Client: The target is a PEGA domain-containing protein from Halomonas.

Target sequence: MDQYLKVVFPTRRLVWIDGVAAAWTNRVFQVETGHHIVTLGPSMKNFEPDHFDLHVTGTLPTAPLIIEFTRRDTDA

Starting nanobody, numbered sequentially along the chain: QVQLVESGGGSVQAGGSLRLSCAASGYTSSIVVLGWFRQAPGKEREGVAALITATRLTYYADSVKGRFTVSLDNAKNTVYLQMNSLKPEDTALYYCAAMDPNSEDGYWDTGWDYWGQGTQVTVSA

Predicted starting complex, target first:
Amino acid sequence: MDQYLKVVFPTRRLVWIDGVAAAWTNRVFQVETGHHIVTLGPSMKNFEPDHFDLHVTGTLPTAPLIIEFTRRDTDA
Amino acid sequence: QVQLVESGGGSVQAGGSLRLSCAASGYTSSIVVLGWFRQAPGKEREGVAALITATRLTYYADSVKGRFTVSLDNAKNTVYLQMNSLKPEDTALYYCAAMDPNSEDGYWDTGWDYWGQGTQVTVSA
């Protein structure tokens, strides 16, 4: 069953879902119902938190689950 | 290394159609996004369309939505841009570009690691 997610970040960059480049930031996109690991990259981690572990359910295209990453200057 | 070679550019009258092709070769298995950019004389280069290879999710600039379609033939490592209902303002040098996940963290503005040499599209009134 399709759910809707929006990942907020100050700039447009790839969103990685379950280890796969899947979407762009700041746009609503579809995922399956259930648990997803969401991050903005597999390597240089200039964002926080490192990831979200989500249970995505009960969403609509006009009412997506919204999560936000913030910019971090360097990996610690 | 990845090499990108565009083809299919040319001259058409407004309302016409063109299909651009971009053949990718080399170490193509690491490519996560394929896209098309364009640049008209005296203007900044702008993104036109992009496709995420794993999910086939597409992106289009507002100025081309409904007129342009990006697609990928994985078997041929070739991305296409079908351009319909062309307008004089679509006149530009069109570039194919690709993202590798390891160099720029997937940023739209800076993350395009490989570029073709471009193919000219000219649309006359």

Consultant: All structures and binding changes here are computed predictions, not laboratory measurements.

Client: What happens with isoleucine in place of the binder's Leu57, in CDR2, and glutamate in place of Asp105, in CDR3?

Consultant: The candidate ranks worse, so the starting design remains the reference. Isoleucine keeps leucine's contact with the target's Ala23. Asp105, however, hydrogen-bonds to the target's Arg13, Ser43 and Met44, whereas the longer glutamate only grazes Arg13. Keeping the charge does not necessarily keep the geometry.

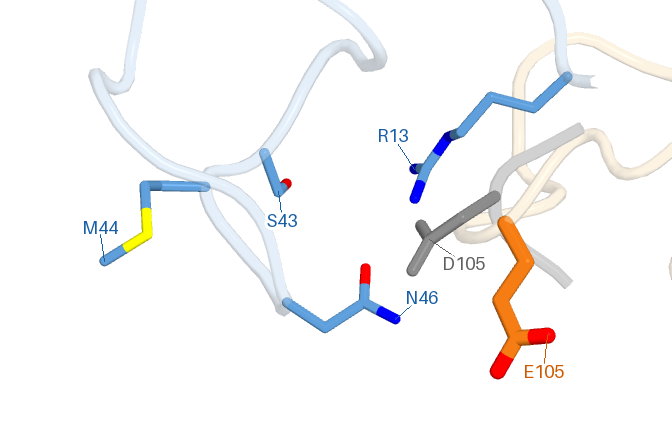
Glutamate in place of Asp105 near Arg13, Ser43 and Met44, with the old side chain gray, the new one orange and target residues blue. Each close-up shows one of several predicted models, with close polar atoms joined by dashes; the discussion ignores those that don't recur across predictions.

Client: And valine in place of Ile52 with phenylalanine in place of Tyr59, both in CDR2?

Consultant: That is a large predicted loss. In the reference, Ile52 nestles among the target's Leu14, Ala22, Ala23 and Trp24, and Tyr59 hydrogen-bonds to its Arg12. The mutations shorten one side chain and strip the hydroxyl from the other, but the candidate cannot be placed reliably, so the cause is uncertain.

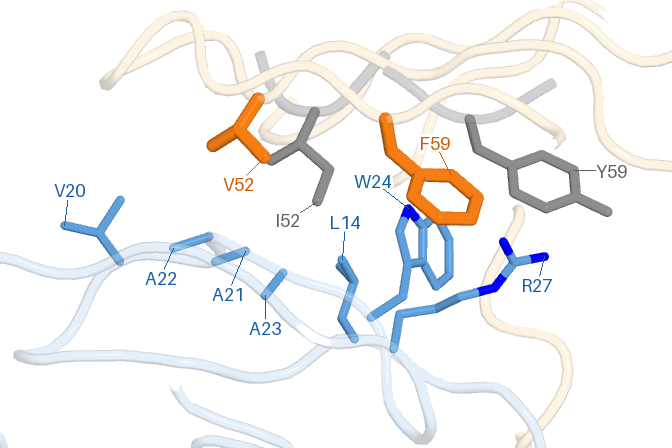
Valine in place of Ile52 and phenylalanine in place of Tyr59, with the target's Leu14, Ala22, Trp24 and Arg27.

Client: Suppose phenylalanine in place of Tyr59 comes with valine in place of Tyr107, in CDR3?

Consultant: The pair ranks worse. Phe59 lies against the target's Arg12 and Trp24 but cannot hydrogen-bond through its ring. Val107 gives up tyrosine's bonds to the target's Arg13 and Asn46 and settles by Arg12 and Trp24. The binder's Gly106 also loses its backbone bond to target Leu14, suggesting an unfavorable loop shift.

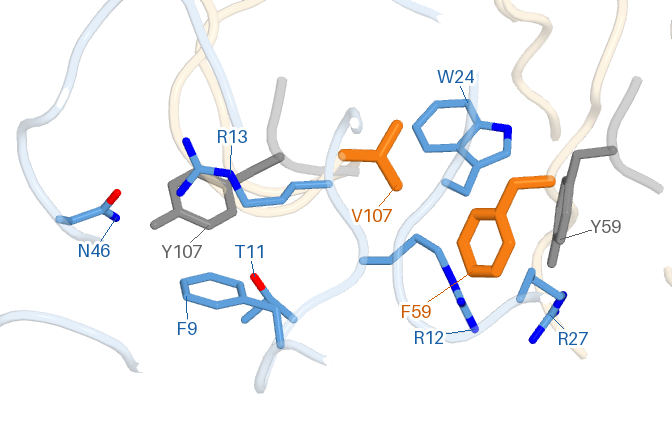
Valine in place of Tyr107 and phenylalanine in place of Tyr59, with the target's Arg12, Arg13, Trp24 and Asn46.

Client: What about tyrosine in place of Leu57 and aspartate in place of Tyr107?

Consultant: This is a predicted gain, and the candidate becomes the reference. Where leucine touches the target's Ala23, Tyr57 reaches Trp24 and hydrogen-bonds to Arg27, as suits a ring with a polar tip. Asp107 trades bonds to the target's Arg13 and Asn46 for one to Thr11. Either mutation could be responsible.

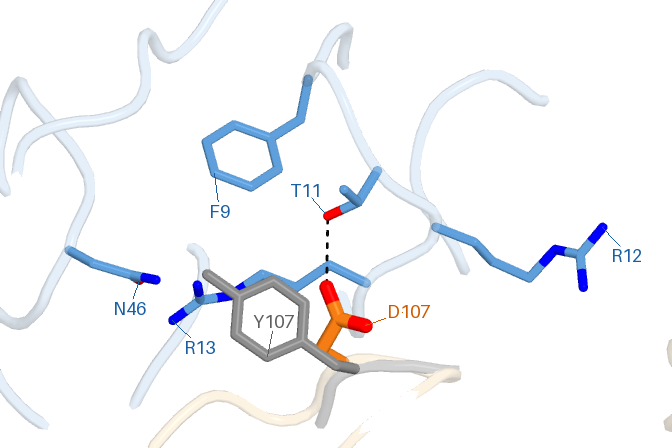
Aspartate in place of Tyr107, with the target's Thr11, Arg13 and Asn46.

Client: Within CDR3, how about tyrosine in place of Pro101 and glutamine in place of Trp108?

Consultant: They are predicted to weaken binding greatly. Pro101 normally rests on the target's Trp16, while Trp108 pairs its backbone with Arg12 and leans against Arg12 and Trp24. Glutamine cannot supply that broad aromatic surface, and tyrosine is much bulkier than proline. No dependable binding arrangement emerges to distinguish these explanations.

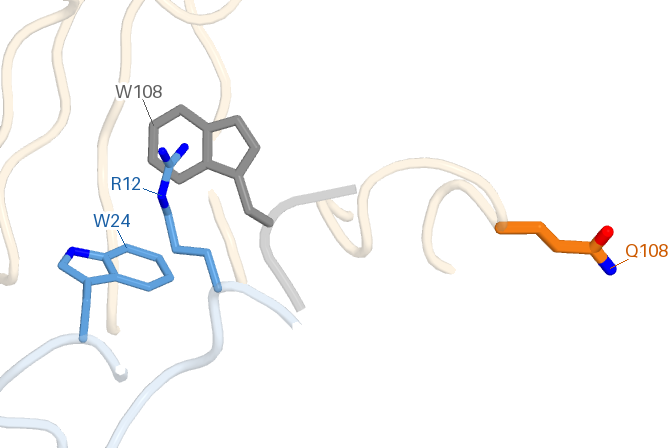
Glutamine in place of Trp108, overlaid on the reference pose beside the target's Arg12 and Trp24.

Client: How does phenylalanine in place of Tyr59 fare with tyrosine in place of Asp105?

Consultant: It ranks about level, and the reference stays. Phe59 loses the hydrogen bond to the target's Arg12 but touches Arg12 and Arg27. Tyr105 keeps the backbone bond to target Arg13 and spreads over Arg13, Met44 and Asn46. The mutations may offset each other, or both matter little.

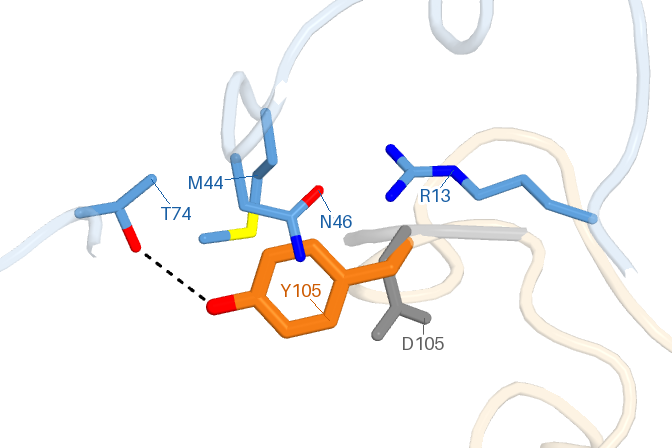
Tyrosine in place of Asp105, with the target's Arg13, Met44 and Asn46.

Client: And glutamate in place of Tyr57 with proline in place of Asp105?

Consultant: The prediction hardly moves, so neither is kept. Glu57 abandons the target's Trp24 and Arg27 and merely brushes Ala22. Pro105 exchanges the backbone bond to target Arg13 for contact with Met44. These contacts do not explain why losing the ring costs so little.

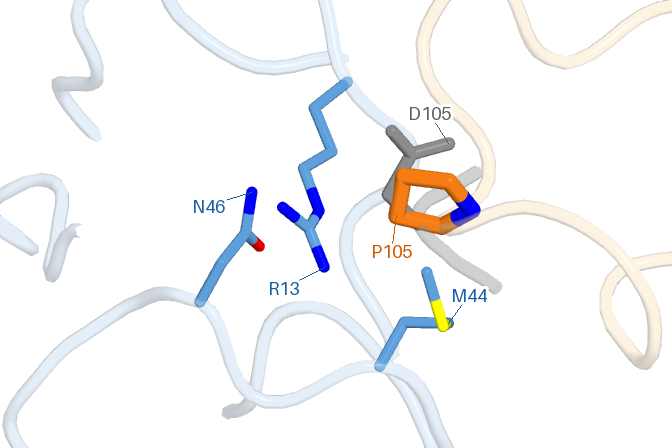
Proline in place of Asp105, with the target's Arg13 and Met44.

Client: What about asparagine in place of Val33, in CDR1, and serine in place of Thr55?

Consultant: The candidate ranks far worse. Ser55 preserves threonine's contact and hydrogen bond with the target's Ala22. Val33 touches the target's Leu14 and Trp24, but Asn33 retains only Trp24. A polar amide on this hydrophobic patch is the likelier problem, though it is not tested alone.

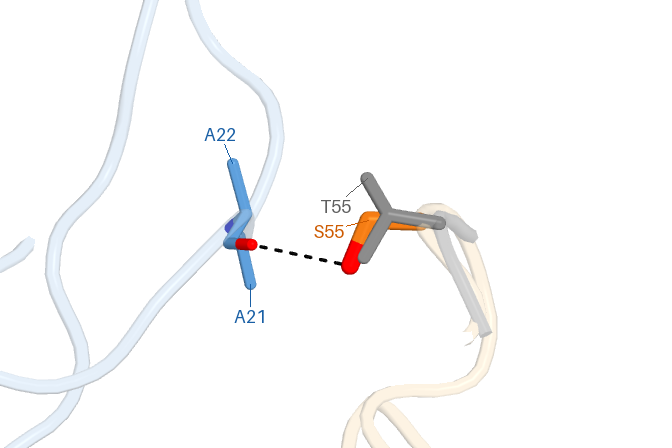
Serine in place of Thr55, with the target's Ala21 and Ala22.

Client: Now threonine in place of Ile52 and phenylalanine in place of Ala54?

Consultant: The result is a predicted loss. Ile52 spans the target's Leu14 and the strand from Ala21 to Trp24, while the smaller, more polar threonine reaches only Ala22. Phe54 sits more firmly on target Val20 than alanine does, but apparently cannot compensate. The binder's Tyr57 also loses its bond to target Arg27.

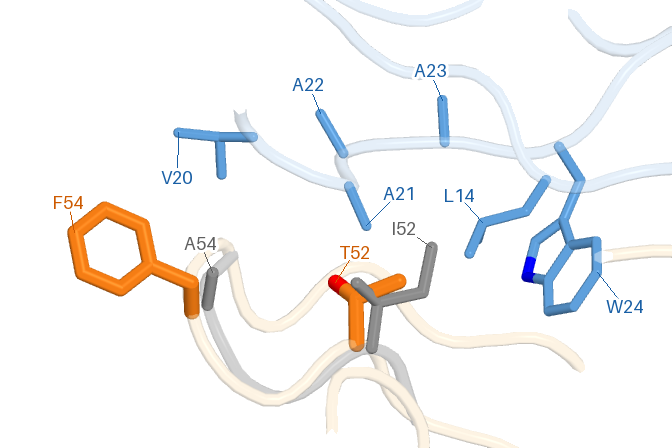
Threonine in place of Ile52 and phenylalanine in place of Ala54, with the target's Leu14 and Val20 through Trp24.

Client: What comes of methionine in place of Tyr59 and threonine in place of Asp113, in CDR3?

Consultant: This candidate ranks better and takes over as the reference. Met59 gives up the hydrogen bond to the target's Arg12 but lies along Arg12, Trp24 and Arg27. A flexible nonpolar chain plausibly suits that aromatic ring and the arginines' hydrocarbon stems. Neither residue at 113 contacts the target steadily, although an indirect effect is possible.

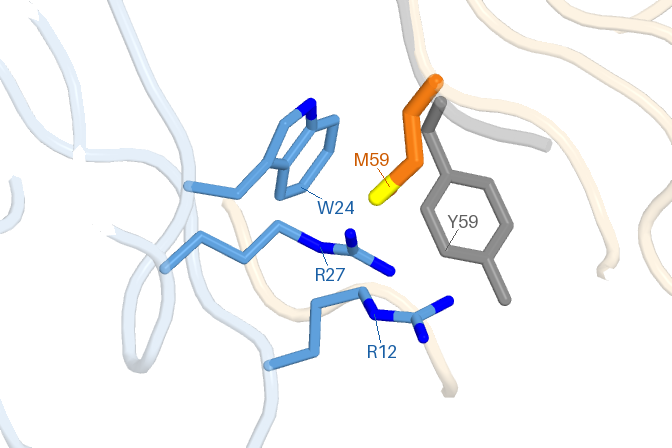
Methionine in place of Tyr59, with the target's Arg12, Trp24 and Arg27.

Client: And serine in place of Pro101 with valine in place of Asp105?

Consultant: Binding is predicted to weaken. Ser101 loses proline's contact with the target's Trp16 and its backbone bond to Ser43, just skimming Pro42. Val105 stays against target Met44 but cannot form the salt bridge that Asp105 makes with Arg13 in this reference.

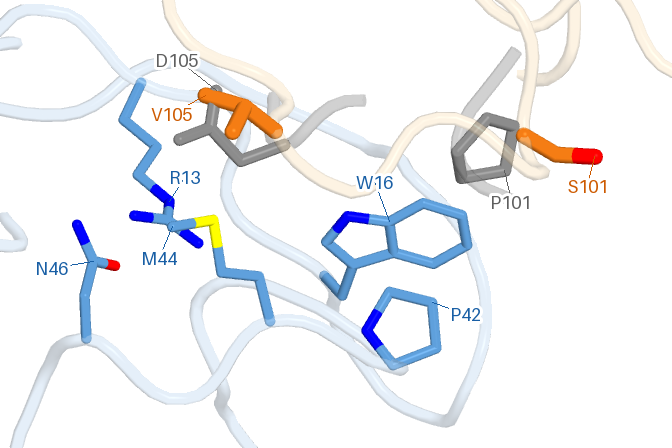
Valine in place of Asp105 and serine in place of Pro101, with the target's Arg13, Trp16, Pro42 and Met44.

Client: At the same positions, what about alanine in place of Pro101 and asparagine in place of Asp105?

Consultant: There is little predicted change, and the reference stands. Asn105 also keeps the target's Met44 and loses the Arg13 salt bridge, but Ala101 still touches Trp16. Comparison with the previous candidate suggests that nonpolar contact with Trp16 matters more than the bridge.

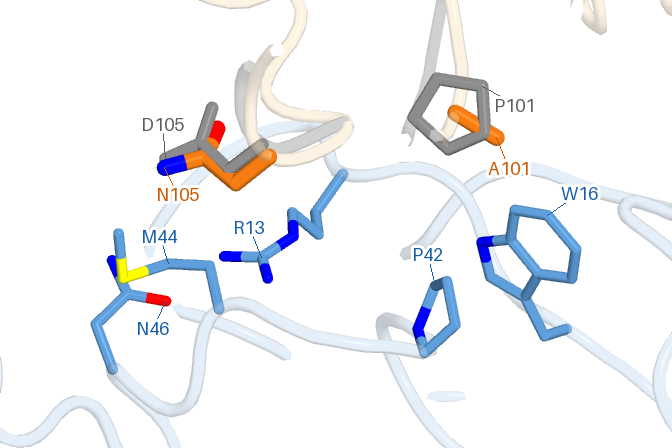
Asparagine in place of Asp105 and alanine in place of Pro101, with the target's Arg13, Trp16 and Met44.

Client: How about alanine in place of Ile52 and leucine in place of Gly106?

Consultant: A large predicted loss follows. Leu106 keeps glycine's backbone bond to the target's Leu14 and adds contact with Trp16. Ala52, though, surrenders isoleucine's whole hydrophobic footprint for a faint touch on target Ala21. Every smaller residue tried at 52 accompanies a loss, suggesting that isoleucine's bulk is needed.

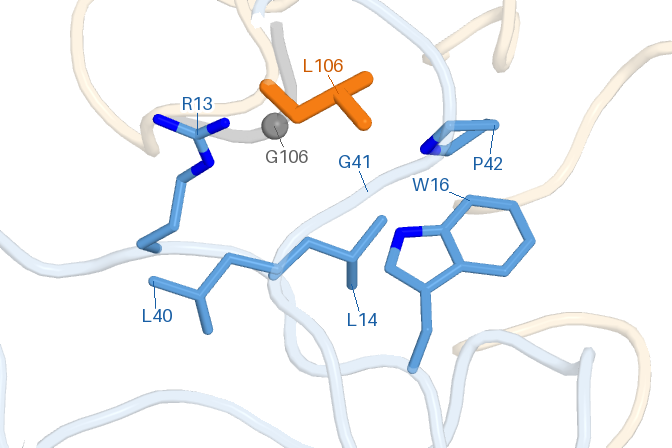
Leucine in place of Gly106, with the target's Leu14 and Trp16.

Client: And proline in place of Val33 with glutamate in place of Asp105?

Consultant: That ranks much worse. Pro33 still touches the target's Leu14 and Trp24, while Glu105 stays against Arg13, trading the salt bridge and Met44 contact for a hydrogen bond to Asn46. The contacts hardly explain so large a drop. Proline may strain the binder's backbone.

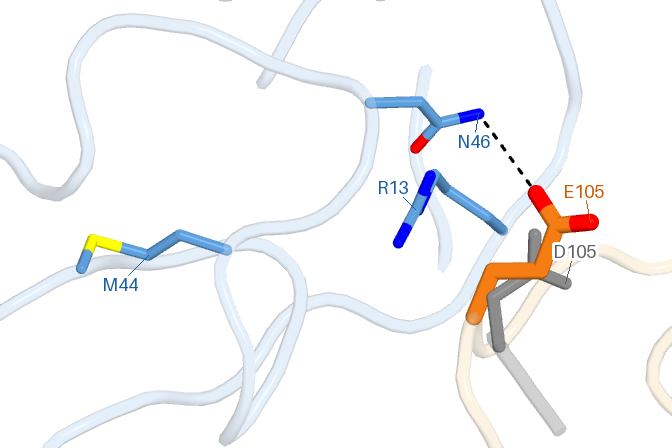
Glutamate in place of Asp105, with the target's Arg13, Met44 and Asn46.

Client: What about leucine in place of Met99, in CDR3, and glycine in place of Asp105?

Consultant: They are predicted to strengthen binding, making this the new reference. Both actually lose contacts: Leu99 leaves the target's Trp24 and only grazes Leu14, and Gly105 gives up Arg13 and scarcely reaches Met44. Elsewhere, the binder's Val32, Ala50 and Thr55 gain contacts with the target's Ala21, Trp24 and Ala22, respectively. Glycine's flexibility may let the binder settle differently.

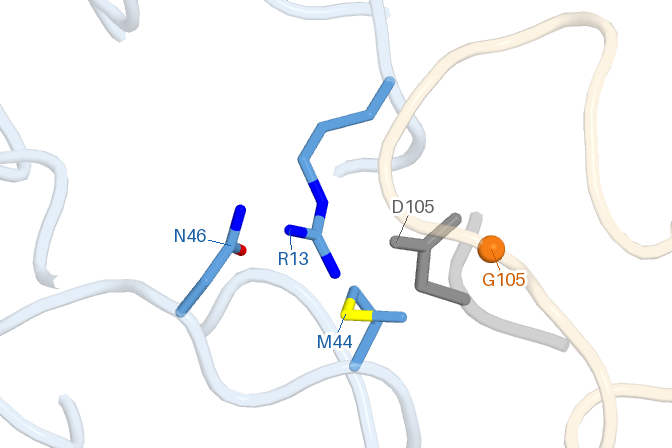
Glycine in place of Asp105, with the target's Arg13 and Met44.

Client: Suppose we restore leucine in place of Tyr57 and tyrosine in place of Met59?

Consultant: The predicted loss is large. Tyr57 now touches the target's Ala23 and Phe29 and hydrogen-bonds to Trp24 and Gln30, whereas leucine keeps only Ala23. Tyr59 meets the target's Arg12 and Trp24 as methionine does. The binder also loses Thr58's backbone bond to Trp24 and Asp62's salt bridge with Arg12, so this whole stretch probably fits less well.

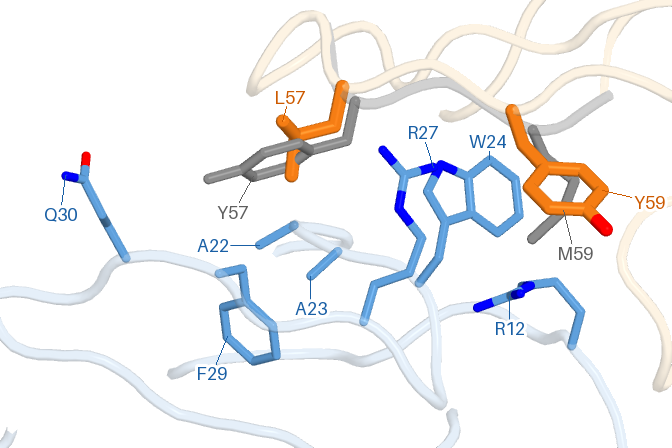
Leucine in place of Tyr57 and tyrosine in place of Met59, with the target's Arg12, Ala23, Trp24, Phe29 and Gln30.

Client: And glutamate in place of Pro101 with aspartate in place of Gly105?

Consultant: This candidate ranks far worse. Glu101 only skims the target's Trp16, where proline sits snugly, and Asp105 brushes Arg13 where glycine brushes Met44. The binder's Ala50, Tyr57 and Thr58 also lose interactions with target Trp24. A charge beside Trp16 may be unfavorable, but the mutations' effects cannot be separated.

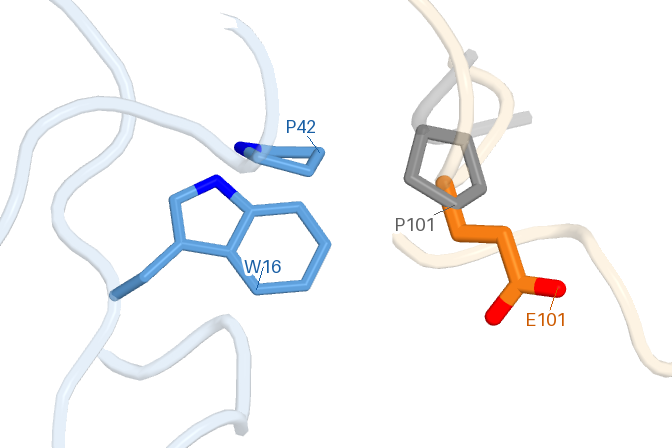
Glutamate in place of Pro101, with the target's Trp16 and Pro42.

Client: Which design is best overall?

Consultant: The one carrying Tyr57, Met59, Leu99, Gly105, Asp107 and Thr113. It ranks far better than the start, with a confidently predicted interface.

Final sequence: QVQLVESGGGSVQAGGSLRLSCAASGYTSSIVVLGWFRQAPGKEREGVAALITATRYTMYADSVKGRFTVSLDNAKNTVYLQMNSLKPEDTALYYCAALDPNSEGGDWDTGWTYWGQGTQVTVSA

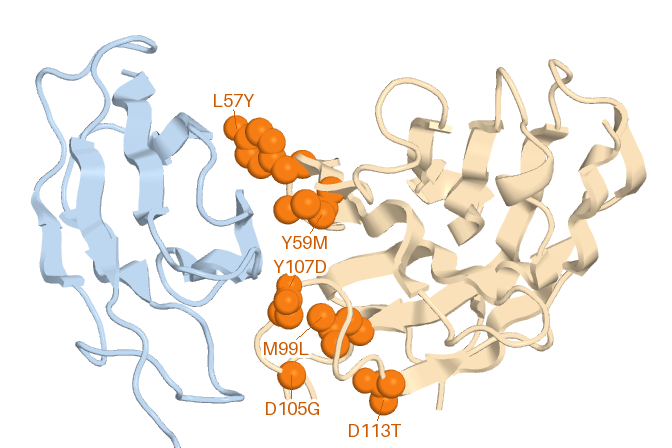
The final complex, with the target pale blue, the binder pale orange and side chains differing from the start as orange spheres.

Client: So what does this target want from a binder?

Consultant: The predictions favor hydrophobic cover over the target's Leu14 and its Ala21 to Trp24 strand, supplied by the binder's Val32, Val33, Ala50 and Ile52. They favor methionine at binder position 59 and tryptophan at 108 against the target's Arg12 and Trp24, tyrosine at 57 reaching Phe29, and a small nonpolar residue at 101 against Trp16. Hydrogen bonds from the binder's Thr55, Thr58 and Trp108 secure this arrangement, alongside Asp62's salt bridge to target Arg12. Binder position 105 tolerates variety, and the best design has glycine there and aspartate at 107, against target Thr11.

Since the mutations come in pairs, individual effects remain inferences. Still, the predictions argue against shrinking Ile52, removing Trp108, or placing asparagine or proline at 33, polar or bulky residues at 101, or glutamate at 105.